# Reading the interface between a minibinder and a CHAD domain-containing protein

The surface this binder covers, on a bacterial CHAD domain-containing protein, is built from helices and adjoining loops. It presents a tryptophan, a neighboring lysine and glutamate, and a polar stretch bearing arginines. The binder is a helical minibinder of 77 residues. All structures here are modeled rather than measured, so read every effect on binding as a prediction.

Target sequence: MAKSPWQQVTDRFGSKEALVKELQGLVEKTDLFVKKFSEAKGLERVSNRKLLRLHRIAKEVQERFGSRAKLIDSILEIEKRAKDADYRKRFEKYTLGRLLDLHEAAERRVRRAEKRARPKA

Starting binder sequence: SNLSKKEIEKSIKFGEEFLSDNFGVSKKLTRKFLTSLSEKEFIEFSNLLKKMRDNPEVIDKYAPLVQKLMEEFKKSQ

The two are predicted to dock like this:
Amino acid sequence: MAKSPWQQVTDRFGSKEALVKELQGLVEKTDLFVKKFSEAKGLERVSNRKLLRLHRIAKEVQERFGSRAKLIDSILEIEKRAKDADYRKRFEKYTLGRLLDLHEAAERRVRRAEKRARPKA
Amino acid sequence: SNLSKKEIEKSIKFGEEFLSDNFGVSKKLTRKFLTSLSEKEFIEFSNLLKKMRDNPEVIDKYAPLVQKLMEEFKKSQ
């Protein structure tokens, strides 16, 4: 039987209050979220399901890339546009979840191109 | 004391979204539950959900009660 979002928060963080405080700390101390999340009173009203998603995405970016900026760097490197500052500016306004989706899409395009370039035996 | 039809539907929609997003309760079950309540019960429960939305401490305090109520209602369906 699947745990409710509230039960998942309770089991992993002890309370909704604790999860909100952890996310507020990430907003304040990292580049992971755009600055409007610094209006931290908004996180208290976000549902448990959405808070769990925000936390999962934040931790994934931190663990895989280290920072939001490095995630953007990785996307640009995959697309061979690392030196294109105007193109980079398009990504700086995207949500963290959107950036992860774009990174995965860029990786898929490279894998597809490599598959097509493989010589037949 | 006399809620308009529009105010009732708005409160039901809020309850559907709130219970789904916080407790995983289906929107269909929530609507059946809310429409089964007396006017006094509906107002009291809707006010509790709004307090829970606005205050993380309140959601943590009352979540066991809300989960029990919805599970018992589901069993009766």

Mutations are always in the binder. Each variant is made from and compared with the template, the best design so far, which is initially the starting sequence.

## Around the target's W6

Combining F to Y at position 23 with D to L at position 54 scores far below the template. The binder's F23, in helix 1, rests against target W6, while its D54, in helix 3, forms a salt bridge with target R45. The variant cannot be placed reliably on the target. The added hydroxyl, the lost charge or both could be responsible.

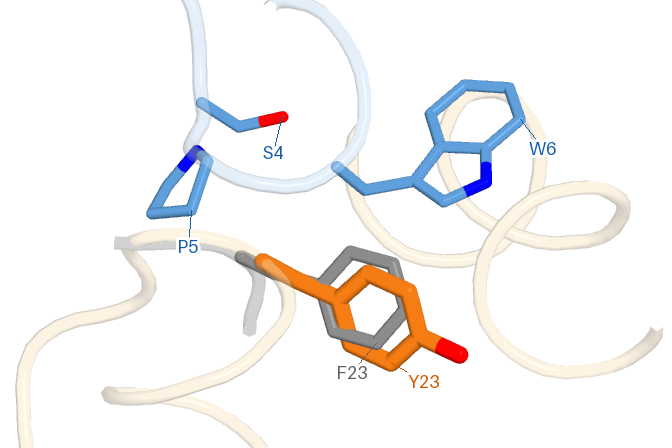
F to Y at position 23, overlaid on the template's pose near target S4, P5 and W6, with the old side chain gray, the new one orange and target residues blue. Each close-up shows one of several predicted models, with close polar atoms joined by dashes; the discussion ignores those that don't recur across predictions.

G to M at position 24, together with Q to L at position 67, is predicted to be strongly deleterious. The binder's loop residue G24 grazes target P5 and R49, and its Q67, in helix 4, hydrogen-bonds to target S4 and touches W6. No dependable complex emerges. Methionine may crowd the loop, and leucine cannot make a side-chain hydrogen bond, but neither effect is isolated.

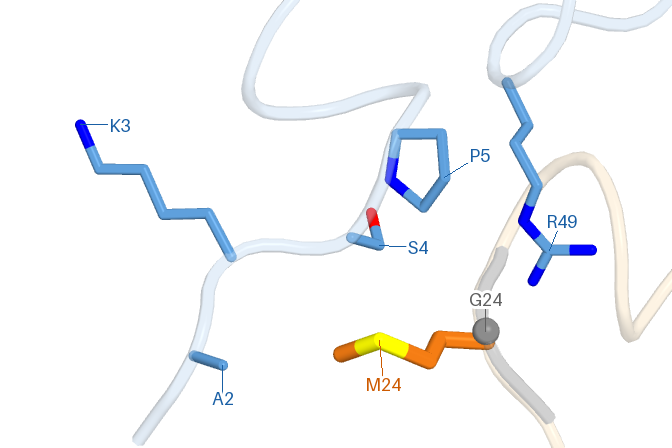
G to M at position 24, near target S4, P5 and R49.

## The charged residues around the target's K16 and R45

P to Q at position 56 is expected to hurt. At this site in helix 4, proline and glutamine both lie against target K16, E17 and E44, so the contacts do not explain the drop.

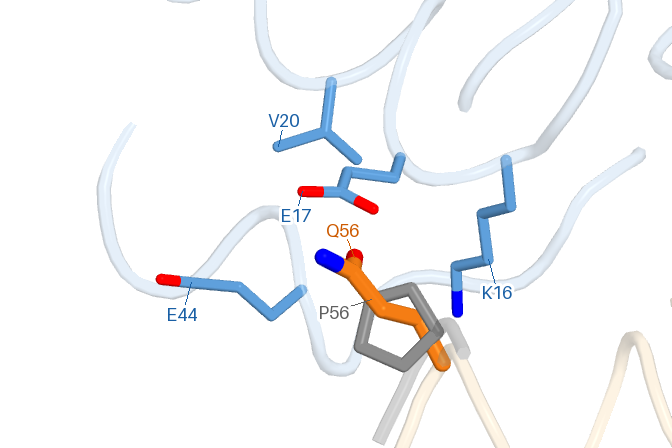
P to Q at position 56, with target K16, E17, V20 and E44.

A variant with S to E at position 20 and D to W at position 54 scores below the template. In helix 1, the binder's S20 makes a backbone hydrogen bond to target R49, whereas E20 has no lasting contact. The binder's W54 leans on target R45 without the salt bridge, and its R53 now touches that arginine and hydrogen-bonds to its backbone. These gains apparently fail to offset the losses.

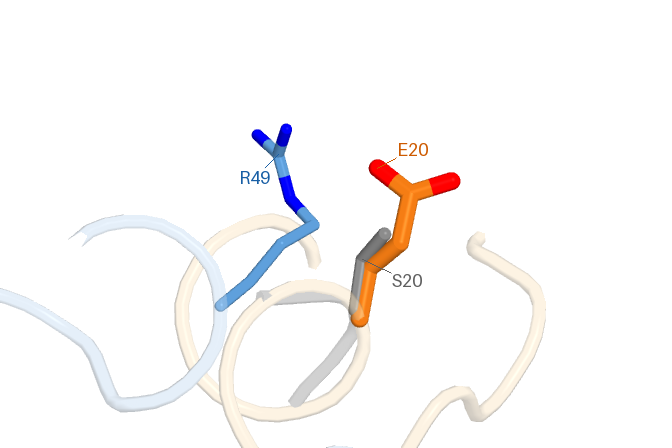
S to E at position 20, beside target R49.

## Helix 4 across the target's W6, K16 and E17

A to S at position 63 is predicted to be highly deleterious. The binder's A63, in helix 4, sits against target W6, and with serine the binding arrangement becomes uncertain. Serine adds only a hydroxyl, which suggests little tolerance for extra size or polarity beside the ring.

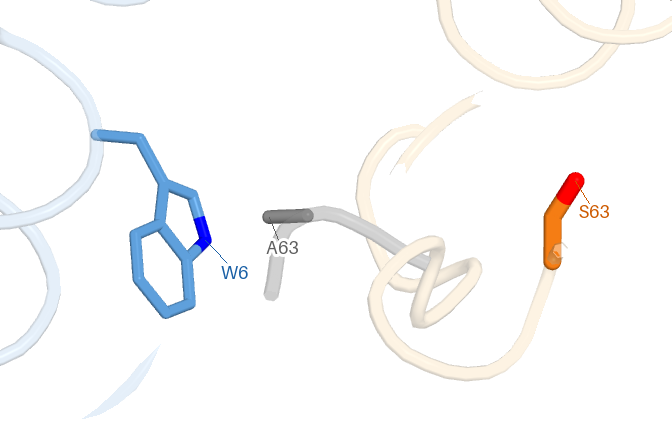
A to S at position 63, overlaid on the template's pose beside target W6.

Pairing I to V at position 59 with D to E at position 60 is expected to hurt severely. The binder's I59 touches target K16, while its D60 lies against target S15 and K16 and hydrogen-bonds to W6 and the K16 backbone. Both mutations preserve chemical character, yet the variant has no trustworthy placement, so side-chain length probably matters at one or both sites.

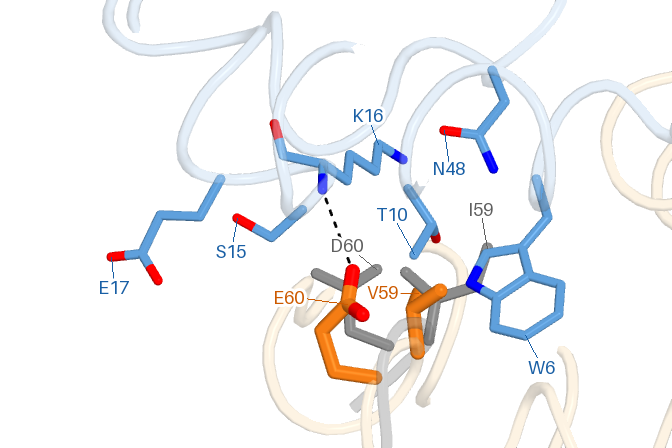
I to V at position 59 and D to E at position 60, near target W6, S15, K16 and E17.

With A to W at position 63, the design scores far below the template. Alanine fits against target W6, but no convincing complex forms with tryptophan, plausibly because its large ring has no room there.

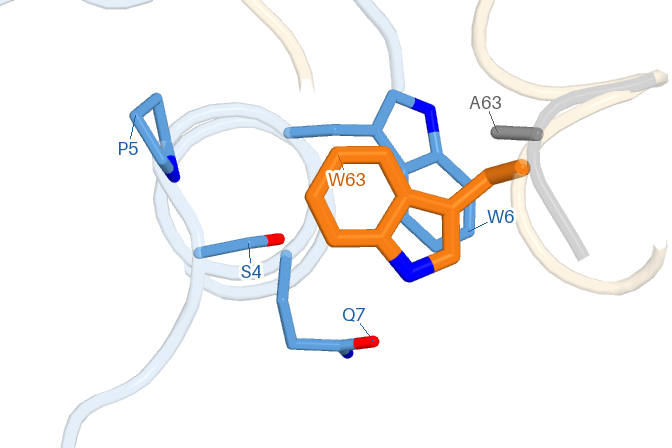
A to W at position 63, overlaid on the template's pose near target S4, P5, W6 and Q7.

N to S at position 22 plus A to W at position 63 is predicted to be strongly deleterious. The binder's N22, in helix 1, makes a backbone-to-backbone hydrogen bond with target W6, touches S47 and hydrogen-bonds to N48. The variant's position on the target is unresolved. Because the tryptophan mutation does this alone, the effect of the serine is unknown.

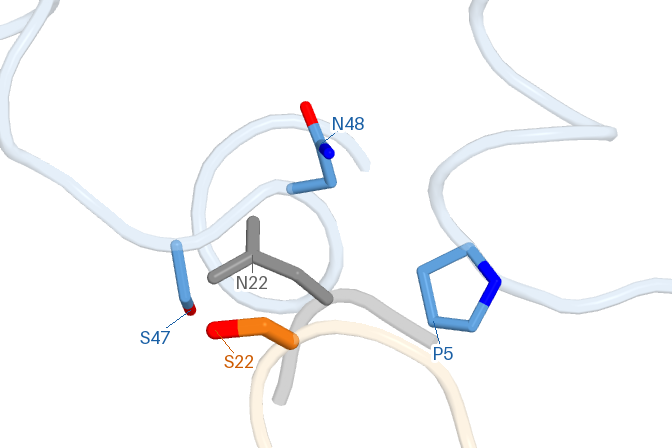
N to S at position 22, with target P5, S47 and N48.

P to T at position 56 scores above the template. Threonine keeps proline's contacts with target K16, E17 and E44, and the binder's Q67 gains one with target Q7. Glutamine at position 56 has the same neighbors and fares worse, so a compact, branched shape may be what suits this site. This variant becomes the template.

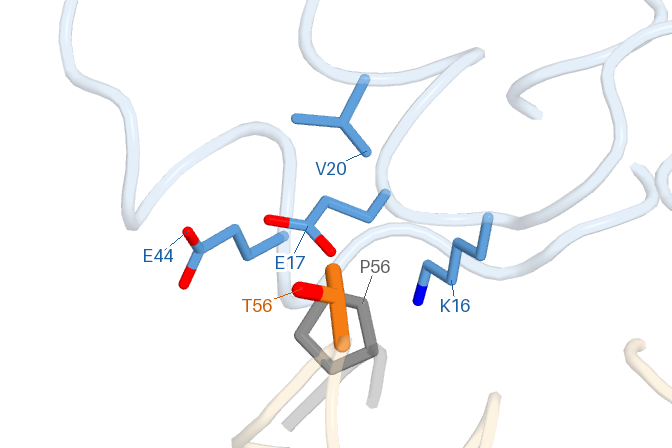
P to T at position 56, with target K16, E17, V20 and E44.

On its own, D to E at position 60 is expected to hurt greatly. In the current template, the binder's D60 hydrogen-bonds to the backbone of target K16 and E17. Glutamate keeps the E17 bond and adds one to target S15, but lets go of K16, while the binder's T56 loses touch with target E17. The extra methylene probably pushes the carboxylate out of register with the backbone.

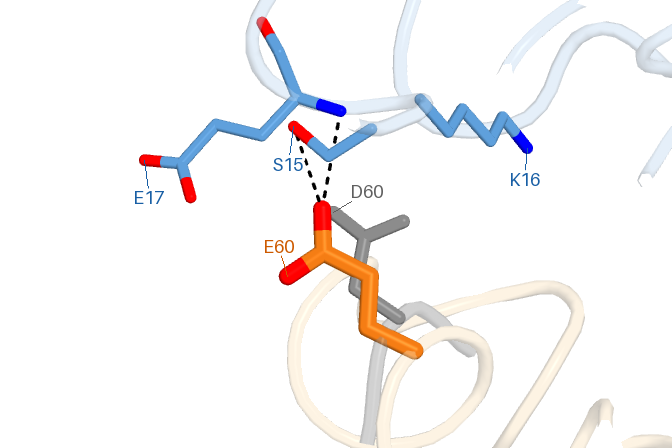
D to E at position 60, with target S15, K16 and E17.

## Charge pairs and their neighbors

R to L at position 53 is predicted to be deleterious. The binder's R53, in helix 3, lies near the like-charged target R45, and leucine replaces that apparent repulsion with a packing contact. The exchange looks favorable on paper, and the contacts leave the result unexplained, though the binder's Q67 does lose target Q7.

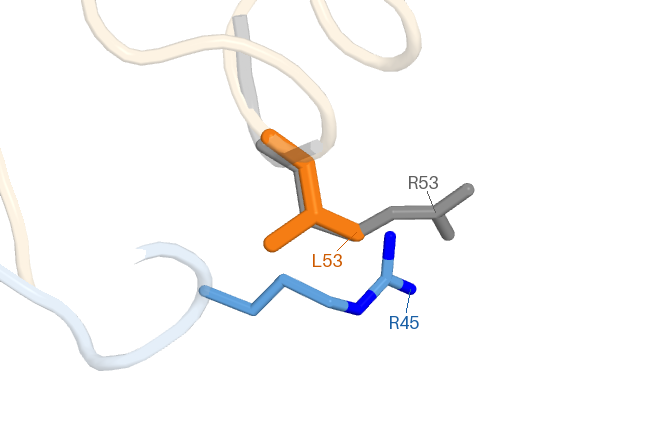
R to L at position 53, beside target R45.

Together, E to K at position 57 and I to F at position 59 are predicted to be beneficial. In helix 4, the binder's E57 has no stable partner, whereas K57 forms a salt bridge with target E17. Its F59 keeps isoleucine's contact with target K16 and also reaches N48, while its Q67 loses target Q7. Charge pairing, fuller packing or both may account for the gain, and both mutations join the template.

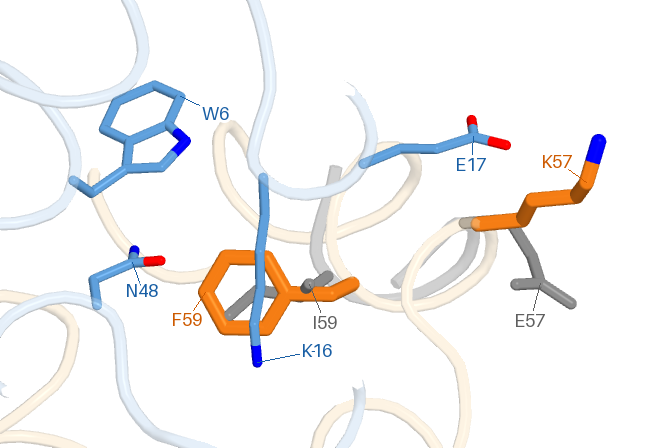
E to K at position 57 and I to F at position 59, with target W6, K16, E17 and N48.

D to T at position 21 is predicted to be neutral, and the template keeps aspartate. This helix 1 residue trades a salt bridge with target R49 for a packing contact, while the hydrogen bond between their backbones persists. That bond may matter more than the charge.

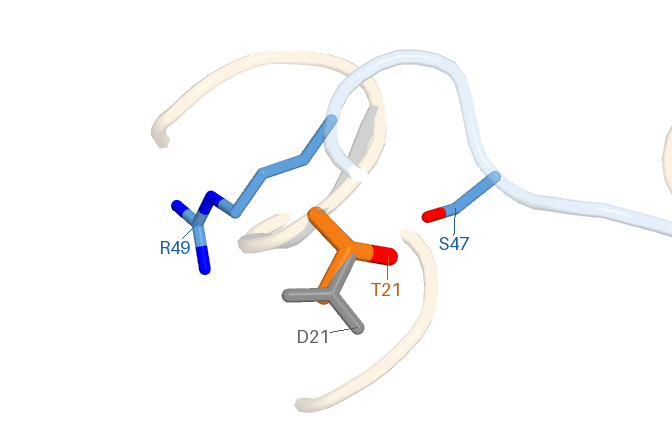
D to T at position 21, with target S47 and R49.

D to Y at position 60 scores far below the template. Aspartate hydrogen-bonds to the backbone of target K16 and E17, and with tyrosine no reliable binding mode appears. A bulky, uncharged ring presumably cannot reproduce that close polar fit.

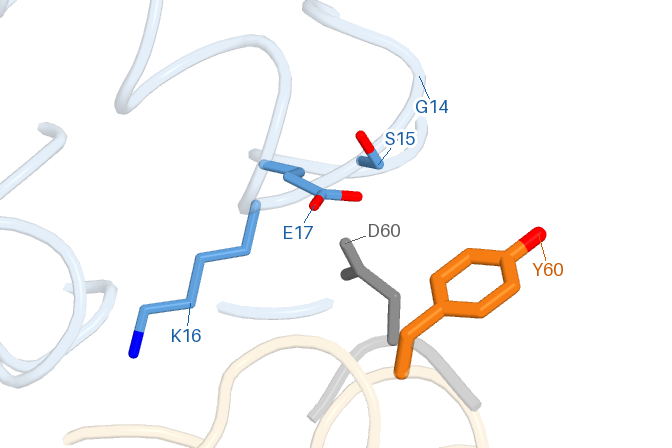
D to Y at position 60, with target G14, S15, K16 and E17.

## The nonpolar side chains beside the target's W6

F to I at position 23 with A to L at position 63 is expected to hurt badly. Both original residues contact target W6, and the variant cannot be positioned with confidence. Crowding by leucine would fit the other results at position 63, but losing the aromatic ring could also contribute.

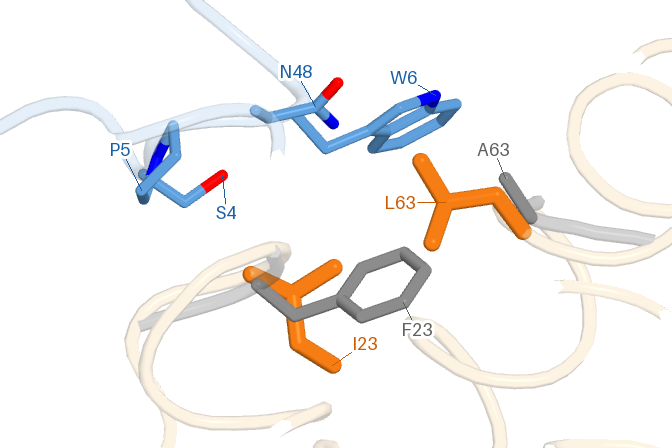
F to I at position 23 and A to L at position 63, overlaid on the template's pose near target S4, P5, W6 and N48.

P to G at position 64 scores about level with the template and is not carried forward. The binder's P64, in helix 4, rests on target W6, which glycine only brushes. This particular contact therefore seems dispensable.

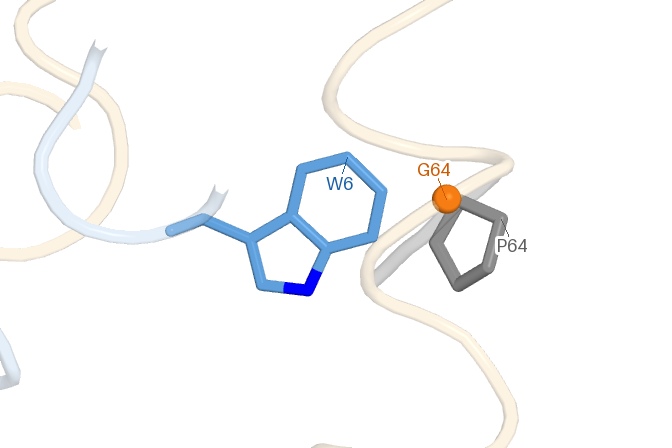
P to G at position 64, beside target W6.

## The interface as a whole

The best design carries P to T at position 56, E to K at position 57 and I to F at position 59. It scores far above the starting design, and its interface is predicted with confidence.

Final binder sequence: SNLSKKEIEKSIKFGEEFLSDNFGVSKKLTRKFLTSLSEKEFIEFSNLLKKMRDNTKVFDKYAPLVQKLMEEFKKSQ

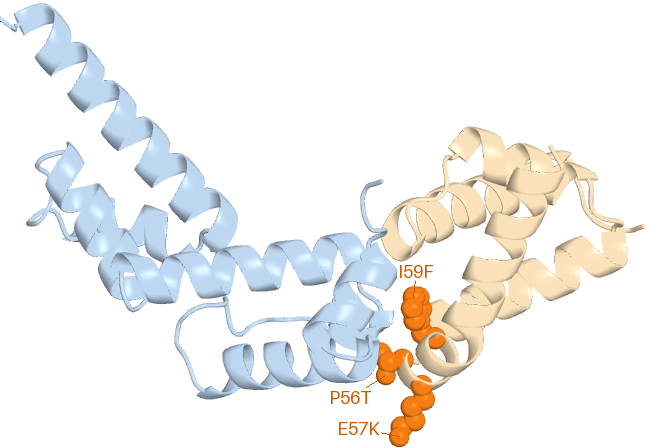
The final complex, with the target pale blue, the binder pale orange and side chains that differ from the start as orange spheres.

The predictions favor a binder that fits closely around target W6 and against the backbone of K16 and E17. The clearest preferences are alanine at binder position 63, where serine and tryptophan are each very costly, and aspartate at 60, where even glutamate fares poorly. Nearby, they favor threonine at 56 over proline or glutamine, and the combination of lysine at 57, facing target E17, with phenylalanine at 59, reaching target K16 and N48.

They also favor keeping the binder's R53 over leucine. Retaining its S20, N22, F23, G24, D54 and Q67 is prudent, although these are changed only alongside other mutations and their individual importance is uncertain. Binder positions 21 and 64 appear more forgiving. Above all, the predictions argue against adding bulk or polarity at position 63 and against lengthening or enlarging the side chain at position 60.